# Fitting an antibody to a lipocalin-like protein

How can a binder cover a hydrophobic surface that is bordered by charges? Burying nonpolar side chains is favorable, but any charged group that loses its water needs a new partner. A site on the lipocalin-like domain-containing protein of an Acidobacteriota bacterium poses this problem, and the binder here is an antibody Fv.

Target sequence: MLAMSVVPSSVRAACTNHTGAGTWGFSTSGSIPAIGAVAATGIFTQDVSGKITGKQTRSLNGDIADETFTGTGTINPDCTGTATIQVFESGVLVRTTTLNVVYDDGGREARAVFTSLVLADGTSLPTIITFEARRVFPKKSD

Starting Fv: VH: QVQLQQPGAELVQPGTSVRLSCKASGYPFKYNNMHWVKQRPGQGLEWIGEILIEFRFINYNEKFKTKATLTVDKSSSTAYMQLSSLTSEDSAVYYCTRLSAPTGAFAYWGQGTLVTVSA VL: DIQMTQSPASLSASVGETVTITCRASGNIGNKLAWYQQKQGKSPQLLVYNADKLADGVPSRFSGSESGTQYSLKINSLQPEDFGSYYCQHNYELPWTFGSGTKLELK

Folding the sequences together gives this model.
Amino acid sequence: MLAMSVVPSSVRAACTNHTGAGTWGFSTSGSIPAIGAVAATGIFTQDVSGKITGKQTRSLNGDIADETFTGTGTINPDCTGTATIQVFESGVLVRTTTLNVVYDDGGREARAVFTSLVLADGTSLPTIITFEARRVFPKKSD
Amino acid sequence: QVQLQQPGAELVQPGTSVRLSCKASGYPFKYNNMHWVKQRPGQGLEWIGEILIEFRFINYNEKFKTKATLTVDKSSSTAYMQLSSLTSEDSAVYYCTRLSAPTGAFAYWGQGTLVTVSA
Amino acid sequence: DIQMTQSPASLSASVGETVTITCRASGNIGNKLAWYQQKQGKSPQLLVYNADKLADGVPSRFSGSESGTQYSLKINSLQPEDFGSYYCQHNYELPWTFGSGTKLELK
Repeated sequence: MLAMSVVPSSVRAACTNHTGAGTWGFSTSGSIPAIGAVAATGIFTQDVSGKITGKQTRSLNGDIADETFTGTGTINPDCTGTATIQVFESGVLVRTTTLNVVYDDGGREARAVFTSLVLADGTSLPTIITFEARRVFPKKSD
Repeated sequence: QVQLQQPGAELVQPGTSVRLSCKASGYPFKYNNMHWVKQRPGQGLEWIGEILIEFRFINYNEKFKTKATLTVDKSSSTAYMQLSSLTSEDSAVYYCTRLSAPTGAFAYWGQGTLVTVSA
Repeated sequence: DIQMTQSPASLSASVGETVTITCRASGNIGNKLAWYQQKQGKSPQLLVYNADKLADGVPSRFSGSESGTQYSLKINSLQPEDFGSYYCQHNYELPWTFGSGTKLELK
């Protein structure tokens, strides 16, 4: 394994917690099979510790609601990660979701699938929901 | 705090229908699904179904799918269960109940309504 | 549908004794099992959730456990207020089902 070359390598850096830090625009789409089709769009910030805050407008079978959310994310060196999100309507917790995330395009984009959705009362619902996000303010190379 | 109020008893005729009520208070009704449970001596407890109140979506136990109809009135925070074509097999105590988020189990129960189907 | 086989159907015991009630699931339910106590003429009350977690306000003499598809509720040092009926219930998948119950009576 030859890692001792003095020639600068154009190695893409492994992902770190900084990979997720910033302001992101996103959309979700899919369904909750027991209930119906869902879509959402919104904006969030994530800090270097992985703390997430944001807001979204969601449609569930055409029923529109504005929601806020908070959460945490973890990013692995291979640019995979997880997130846990608490979602609120009018300040009331309405659900908790988890996601498996992949960061790509030099950390300017993220994709995910929901891995769980638990309602405020503890009811767990299966989901088929995907998530795509892009940085609102793309960074130049650091 | 969390309260689920049910009338204590209903005396009904065979072949008729009855609508049981469950008035909720002390929590956000819209975001907490309501469940119904039947209890007869000798048969124990049977889960009838749930209504996902925000979505007005209902999951029935197949055994009760043609017997019970679950509805809600969001403005009065009241859940309803209508039992149709009553027979003596429908004589039982009927509970409304809901989950708690920490437990995922039935932490809150109404006092139950005793339905008696007279001959 | 997953069925819960509960035993014994009835049990006589004295204050101060230790008793165990069991339920067996007909399929894998993991830890998605709850225990309820029902006193004569009252609504069920949650005792145990997730197989081994005590609900708020439940005395530590109650404990739940699991082994494979078998689940147990143990009551150490029975008190007079512990007599009544006990039910297990799985919340793994719909439809949720209850065990047939165990009536715990004073000997």

Numbering is sequential along each chain, and every mutation lies in the heavy chain. The target's strands present nonpolar L60, V92, V94 and L119 alongside charged R58, D63 and E89. Its loops add I32, A34, I35 and the stretch from A120 to L125. All structures are computed, so every effect on binding is a prediction rather than a measurement.

## CDR-H3 and its neighboring loops

The first candidate carries heavy L99R in CDR-H3, where the leucine rests against target D121. In this variant, predicted recognition of the target is improved over the starting design. The arginine forms a hydrogen bond to target T123, and heavy F55 gains contact with target L125. A long, positive hydrogen-bond donor probably suits this acidic loop. The candidate becomes the current lead.

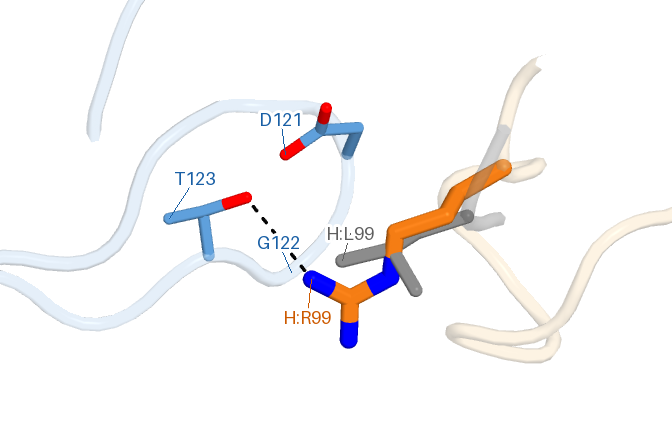
Heavy L99R beside target D121, G122 and T123, with the old side chain gray, the new one orange and target residues blue. The close-ups each come from a single predicted structure, whose polar contacts are dashed; the text counts only contacts that most of the models share.

Heavy P28E/F55L/R99G alters all three heavy loops. The proline touches target V92, the phenylalanine lies against target I35, L60, L119 and L125, and the arginine bonds to target T123. The variant's affinity is estimated to be far lower than that of the current lead. It cannot be placed reliably on the target, and no single mutation can be blamed.

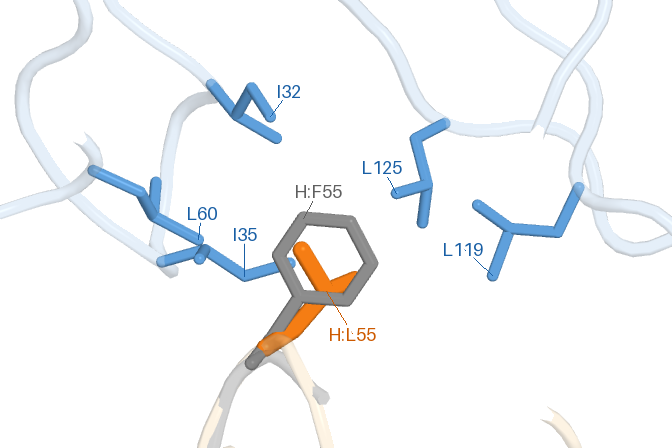
Heavy F55L, overlaid on the earlier pose, with target I32, I35, L60, L119 and L125.

Heavy P28I/N33V/R99S replaces the same proline and arginine, plus a CDR-H1 asparagine that hydrogen-bonds to target D121. Following these mutations, the modeled complex shows severely impaired binding. Its geometry is uncertain, though removing two polar partners of one target loop may contribute.

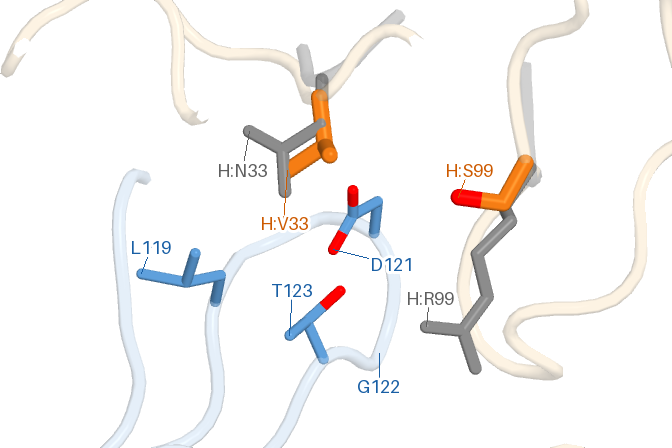
Heavy N33V/R99S with target L119, D121, G122 and T123.

Heavy Y31W/L52V/R99K keeps each side chain within its chemical family. The tyrosine bonds to target E89 and lies against V92 and V94, the leucine grazes target I35 and L125, and the arginine reaches target T123. The combination yields a binder expected to grip far less firmly than the current lead. No dependable pose emerges, but exact shape or bonding geometry may matter at one or more of these positions.

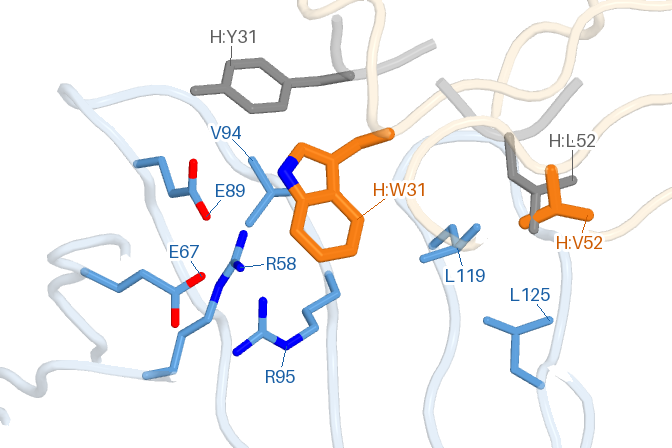
Heavy Y31W/L52V with nearby target residues, including E89, V94 and L125.

## The aromatic contacts and the acidic loop

Heavy F57A removes a CDR-H2 ring that covers target A34 and I35. Predicted affinity for this candidate is compromised. The alanine retains only the I35 contact, suggesting that the ring's wider nonpolar coverage is useful.

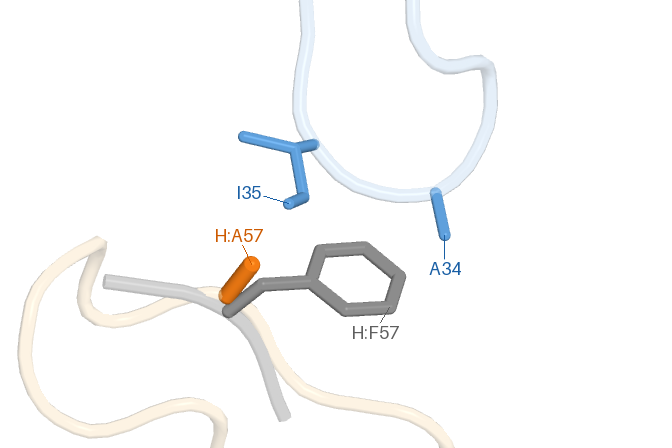
Heavy F57A with target A34 and I35.

Heavy P28R/F55S/F57T puts polar groups in place of the proline at target V92 and the two rings around target I35. In this variant, predicted recognition is much poorer than in the current lead. No trustworthy arrangement is found, although lost hydrophobic burial is a plausible cause.

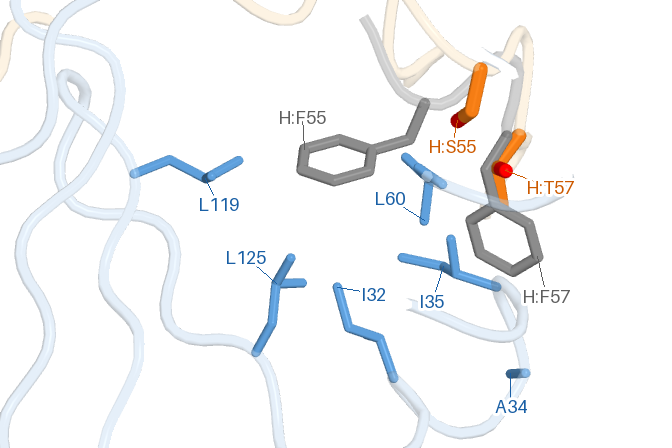
Heavy F55S/F57T, overlaid on the earlier pose, with target residues including A34, I35 and L60.

Heavy N33Y/R99N/G104N exchanges the hydrogen-bond partners of target D121 and T123, along with a CDR-H3 glycine that brushes D121. Affinity is estimated to be far below that of the current lead. The new contacts are unresolved, so crowding around the target loop is only a possibility.

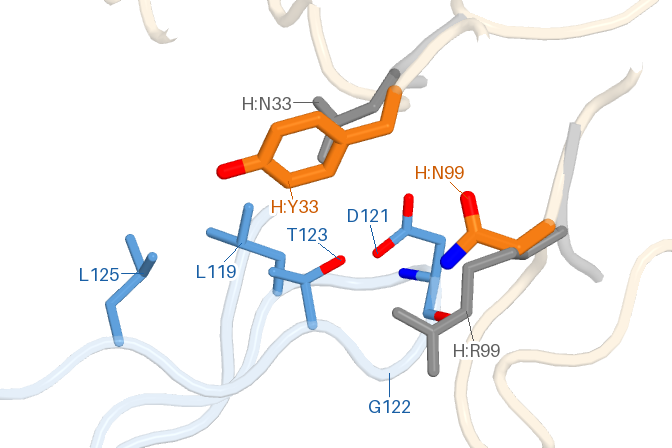
Heavy N33Y/R99N, overlaid on the earlier pose, with target L119, D121, G122, T123 and L125.

Heavy Y31K offers target E89 a positive charge in place of the tyrosine that bonds to it and covers target V92 and V94. Following this mutation, the modeled complex shows greatly impaired binding and has no well-defined pose. A flexible amine apparently cannot replace a ring that both packs and hydrogen-bonds.

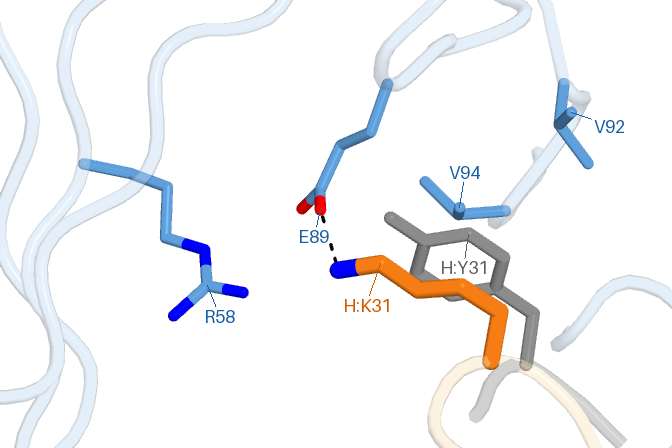
Heavy Y31K with target R58, E89, V92 and V94.

Heavy R99Y substitutes a phenol for the guanidinium-bearing side chain at target T123. It yields a binder predicted to hold the target far less firmly than the current lead, with no reliable placement. Since leucine supported a complex here, lost charge alone is an unlikely explanation, and the rigid ring may fit poorly.

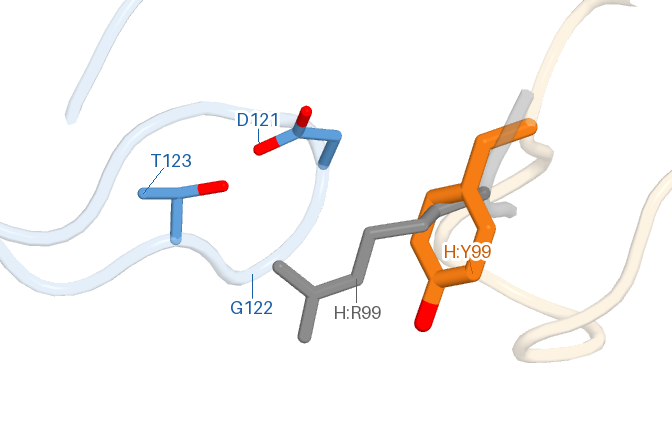
Heavy R99Y with target D121, G122 and T123.

Heavy N32Y enlarges a CDR-H1 residue that makes no consistent target contact in the current lead. Predicted affinity for this candidate is greatly improved. The tyrosine settles against target A120 and D121, probably burying surface that the shorter asparagine left exposed. The current lead now carries heavy N32Y/L99R.

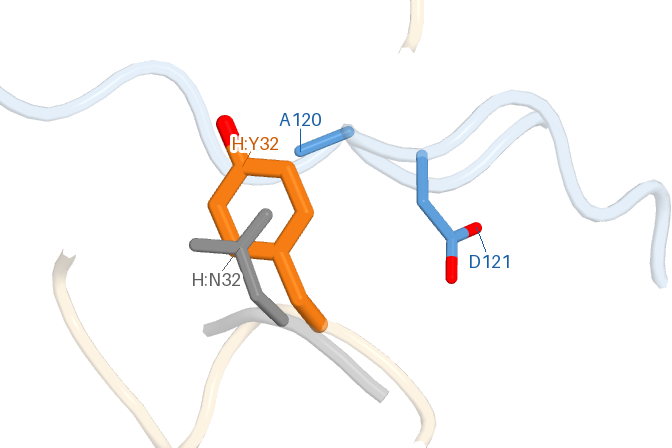
Heavy N32Y with target A120 and D121.

## The charged strands

Heavy E54Y/F55Y/F57D remodels CDR-H2. The glutamate pairs with target R58 but sits near the like charge of target E89. Heavy F55 contacts target I32, I35, L60, L119 and L125, while heavy F57 covers target A34 and I35. In this variant, predicted recognition is poorer than in the current lead.

Heavy Y54 now hydrogen-bonds to target R58 and E67, heavy Y55 bonds to the backbone of target V94, and heavy R56 pairs with target D63. However, heavy Y55 loses target I32 and L125, heavy D57 only skims its nonpolar neighbors, and heavy N33 loses bonds to target D121 and T123. These losses appear to outweigh the gains.

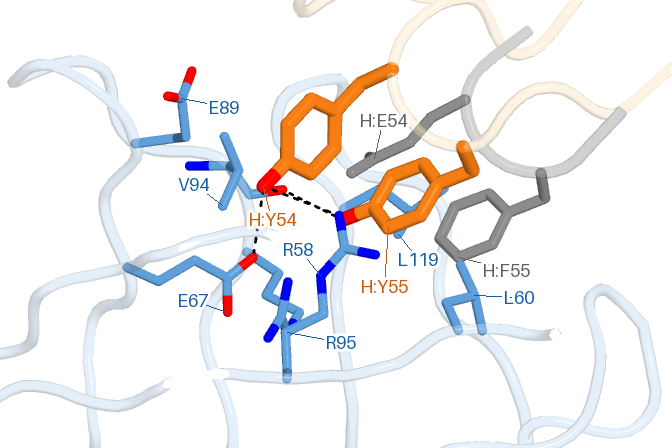
Heavy E54Y/F55Y with target residues including R58, L60, E67, E89 and V94.

Heavy E54Y alone replaces the glutamate near target R58 and E89. Its affinity is estimated to be close to that of the current lead, and it is not retained. Hydrogen bonds to target R58, E67 and E89, with relief of repulsion, may offset the lost salt bridge. The preceding decline therefore probably involved the other mutations.

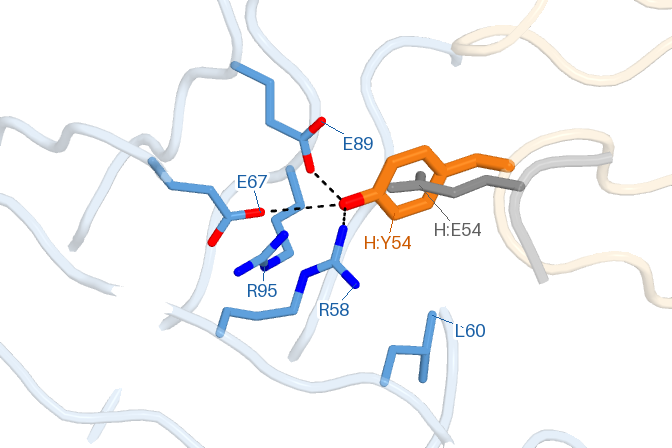
Heavy E54Y with target R58, L60, E67, E89 and R95.

Heavy K30R changes a CDR-H1 lysine that scarcely reaches target E89. Following this mutation, the modeled complex shows essentially unchanged binding, so the lysine stays. The arginine forms a salt bridge with target E89, but heavy E54 now lies near acidic target D63, perhaps canceling the benefit.

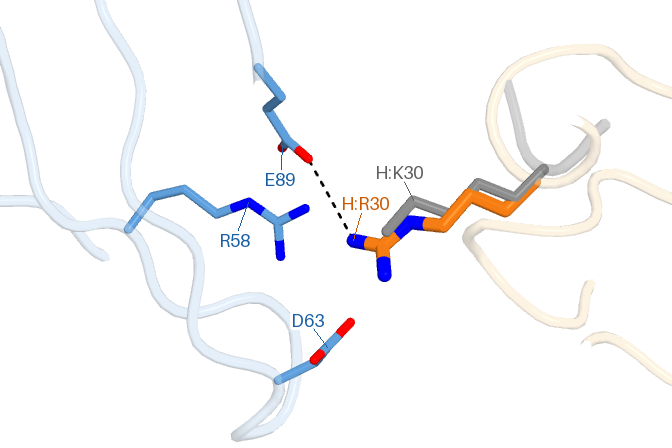
Heavy K30R with target R58, D63 and E89.

## The hydrophobic patch and its borders

Heavy Y31R/F55R/R99Y replaces the tyrosine at target E89, the phenylalanine on the target's leucine and isoleucine patch, and the arginine at target T123. It yields a binder expected to grip much less firmly than the current lead. No credible pose results. Heavy R99Y was already damaging alone, so the effect of the new arginines cannot be separated.

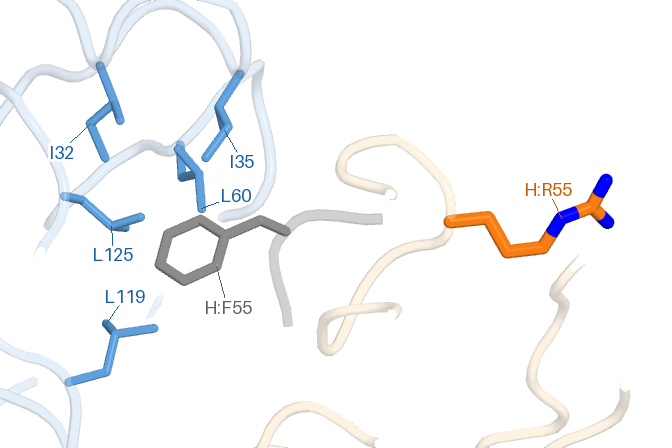
Heavy F55R, overlaid on the earlier pose, with target I32, I35, L60, L119 and L125.

Heavy N33D converts an amide to an acid at a residue that hydrogen-bonds to target D121 and T123. Predicted affinity for this candidate is severely compromised, and its contacts cannot be assigned. Aspartate has a similar shape, but its charge probably repels target D121.

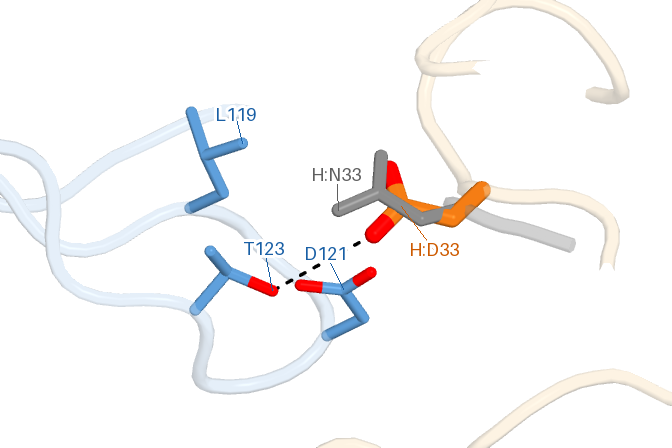
Heavy N33D with target L119, D121 and T123.

Heavy N33P/F55Y/R56K changes that same asparagine, the phenylalanine on the hydrophobic patch, and a CDR-H2 arginine with no stable target partner. In this variant, predicted recognition is improved over the current lead. The proline trades hydrogen bonds for packing against target L119 and D121, the tyrosine preserves the ring's contacts, and the lysine forms a salt bridge with target D63. The new packing and ion pair may both help, but neither is isolated. All three mutations join the current lead.

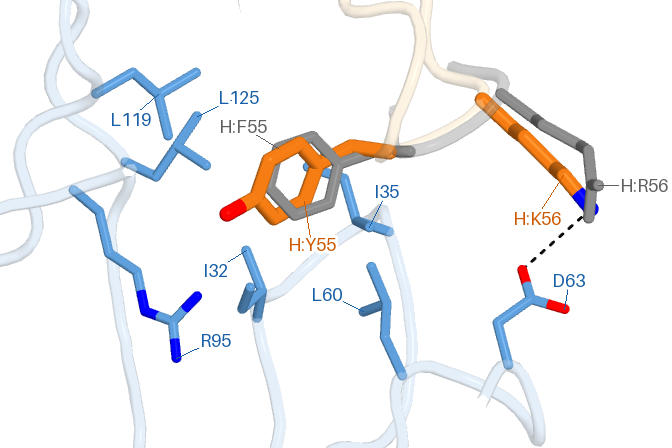
Heavy F55Y/R56K with target residues including I35, L60, D63 and L119.

Heavy Y55R replaces the ring lying against target I32, I35, L60, L119 and L125. The variant's affinity is estimated to be far lower than that of the current lead. Its pose is uncertain, but placing a charge on this nonpolar surface is probably costly.

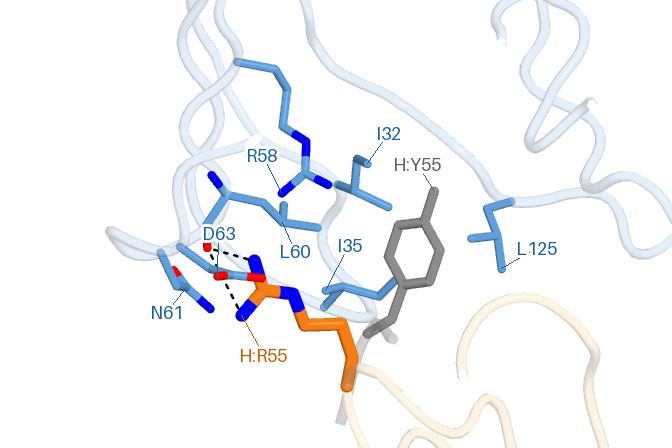
Heavy Y55R with target residues including I32, I35, L60, D63 and L125.

## The assembled interface

The best design overall carries heavy N32Y/N33P/F55Y/R56K/L99R. It is predicted to bind far better than the starting Fv, and its interface is modeled with confidence.

Final Fv: VH: QVQLQQPGAELVQPGTSVRLSCKASGYPFKYYPMHWVKQRPGQGLEWIGEILIEYKFINYNEKFKTKATLTVDKSSSTAYMQLSSLTSEDSAVYYCTRRSAPTGAFAYWGQGTLVTVSA VL: DIQMTQSPASLSASVGETVTITCRASGNIGNKLAWYQQKQGKSPQLLVYNADKLADGVPSRFSGSESGTQYSLKINSLQPEDFGSYYCQHNYELPWTFGSGTKLELK

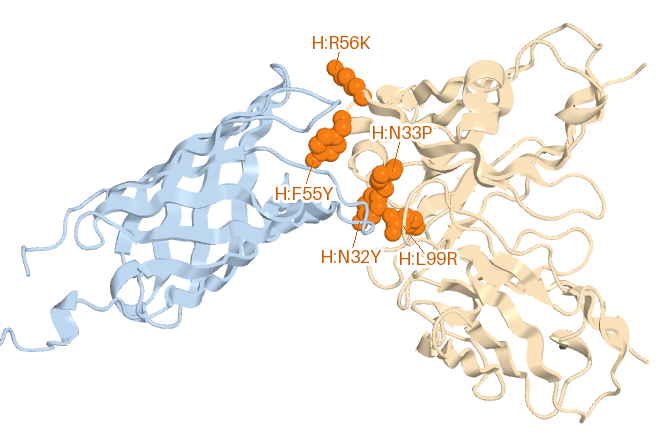
The final complex, with the target pale blue, the binder pale orange and side chains that differ from the start shown as orange spheres.

The predictions favor an interface carried by the heavy loops; the light chain remains untested. They favor aromatic rings on the nonpolar surfaces: tyrosine at heavy 31 against target E89, V92 and V94, phenylalanine or tyrosine at heavy 55 on the hydrophobic patch, and phenylalanine at heavy 57 over target A34 and I35.

Around target D121, the clearest support is for tyrosine at heavy 32 and arginine at heavy 99, each beneficial on its own. Heavy 33 accommodates neutral asparagine or proline, and lysine at heavy 56 can pair with target D63, though the proline and lysine are supported only in combination.

The predictions disfavor an acid at heavy 33, a positive charge replacing the ring at heavy 31 or 55, tyrosine at heavy 99, and loss of the ring at heavy 57. Extra polar contacts at heavy 30 and 54 bring no clear predicted gain, so a new bond should be weighed against whatever it displaces.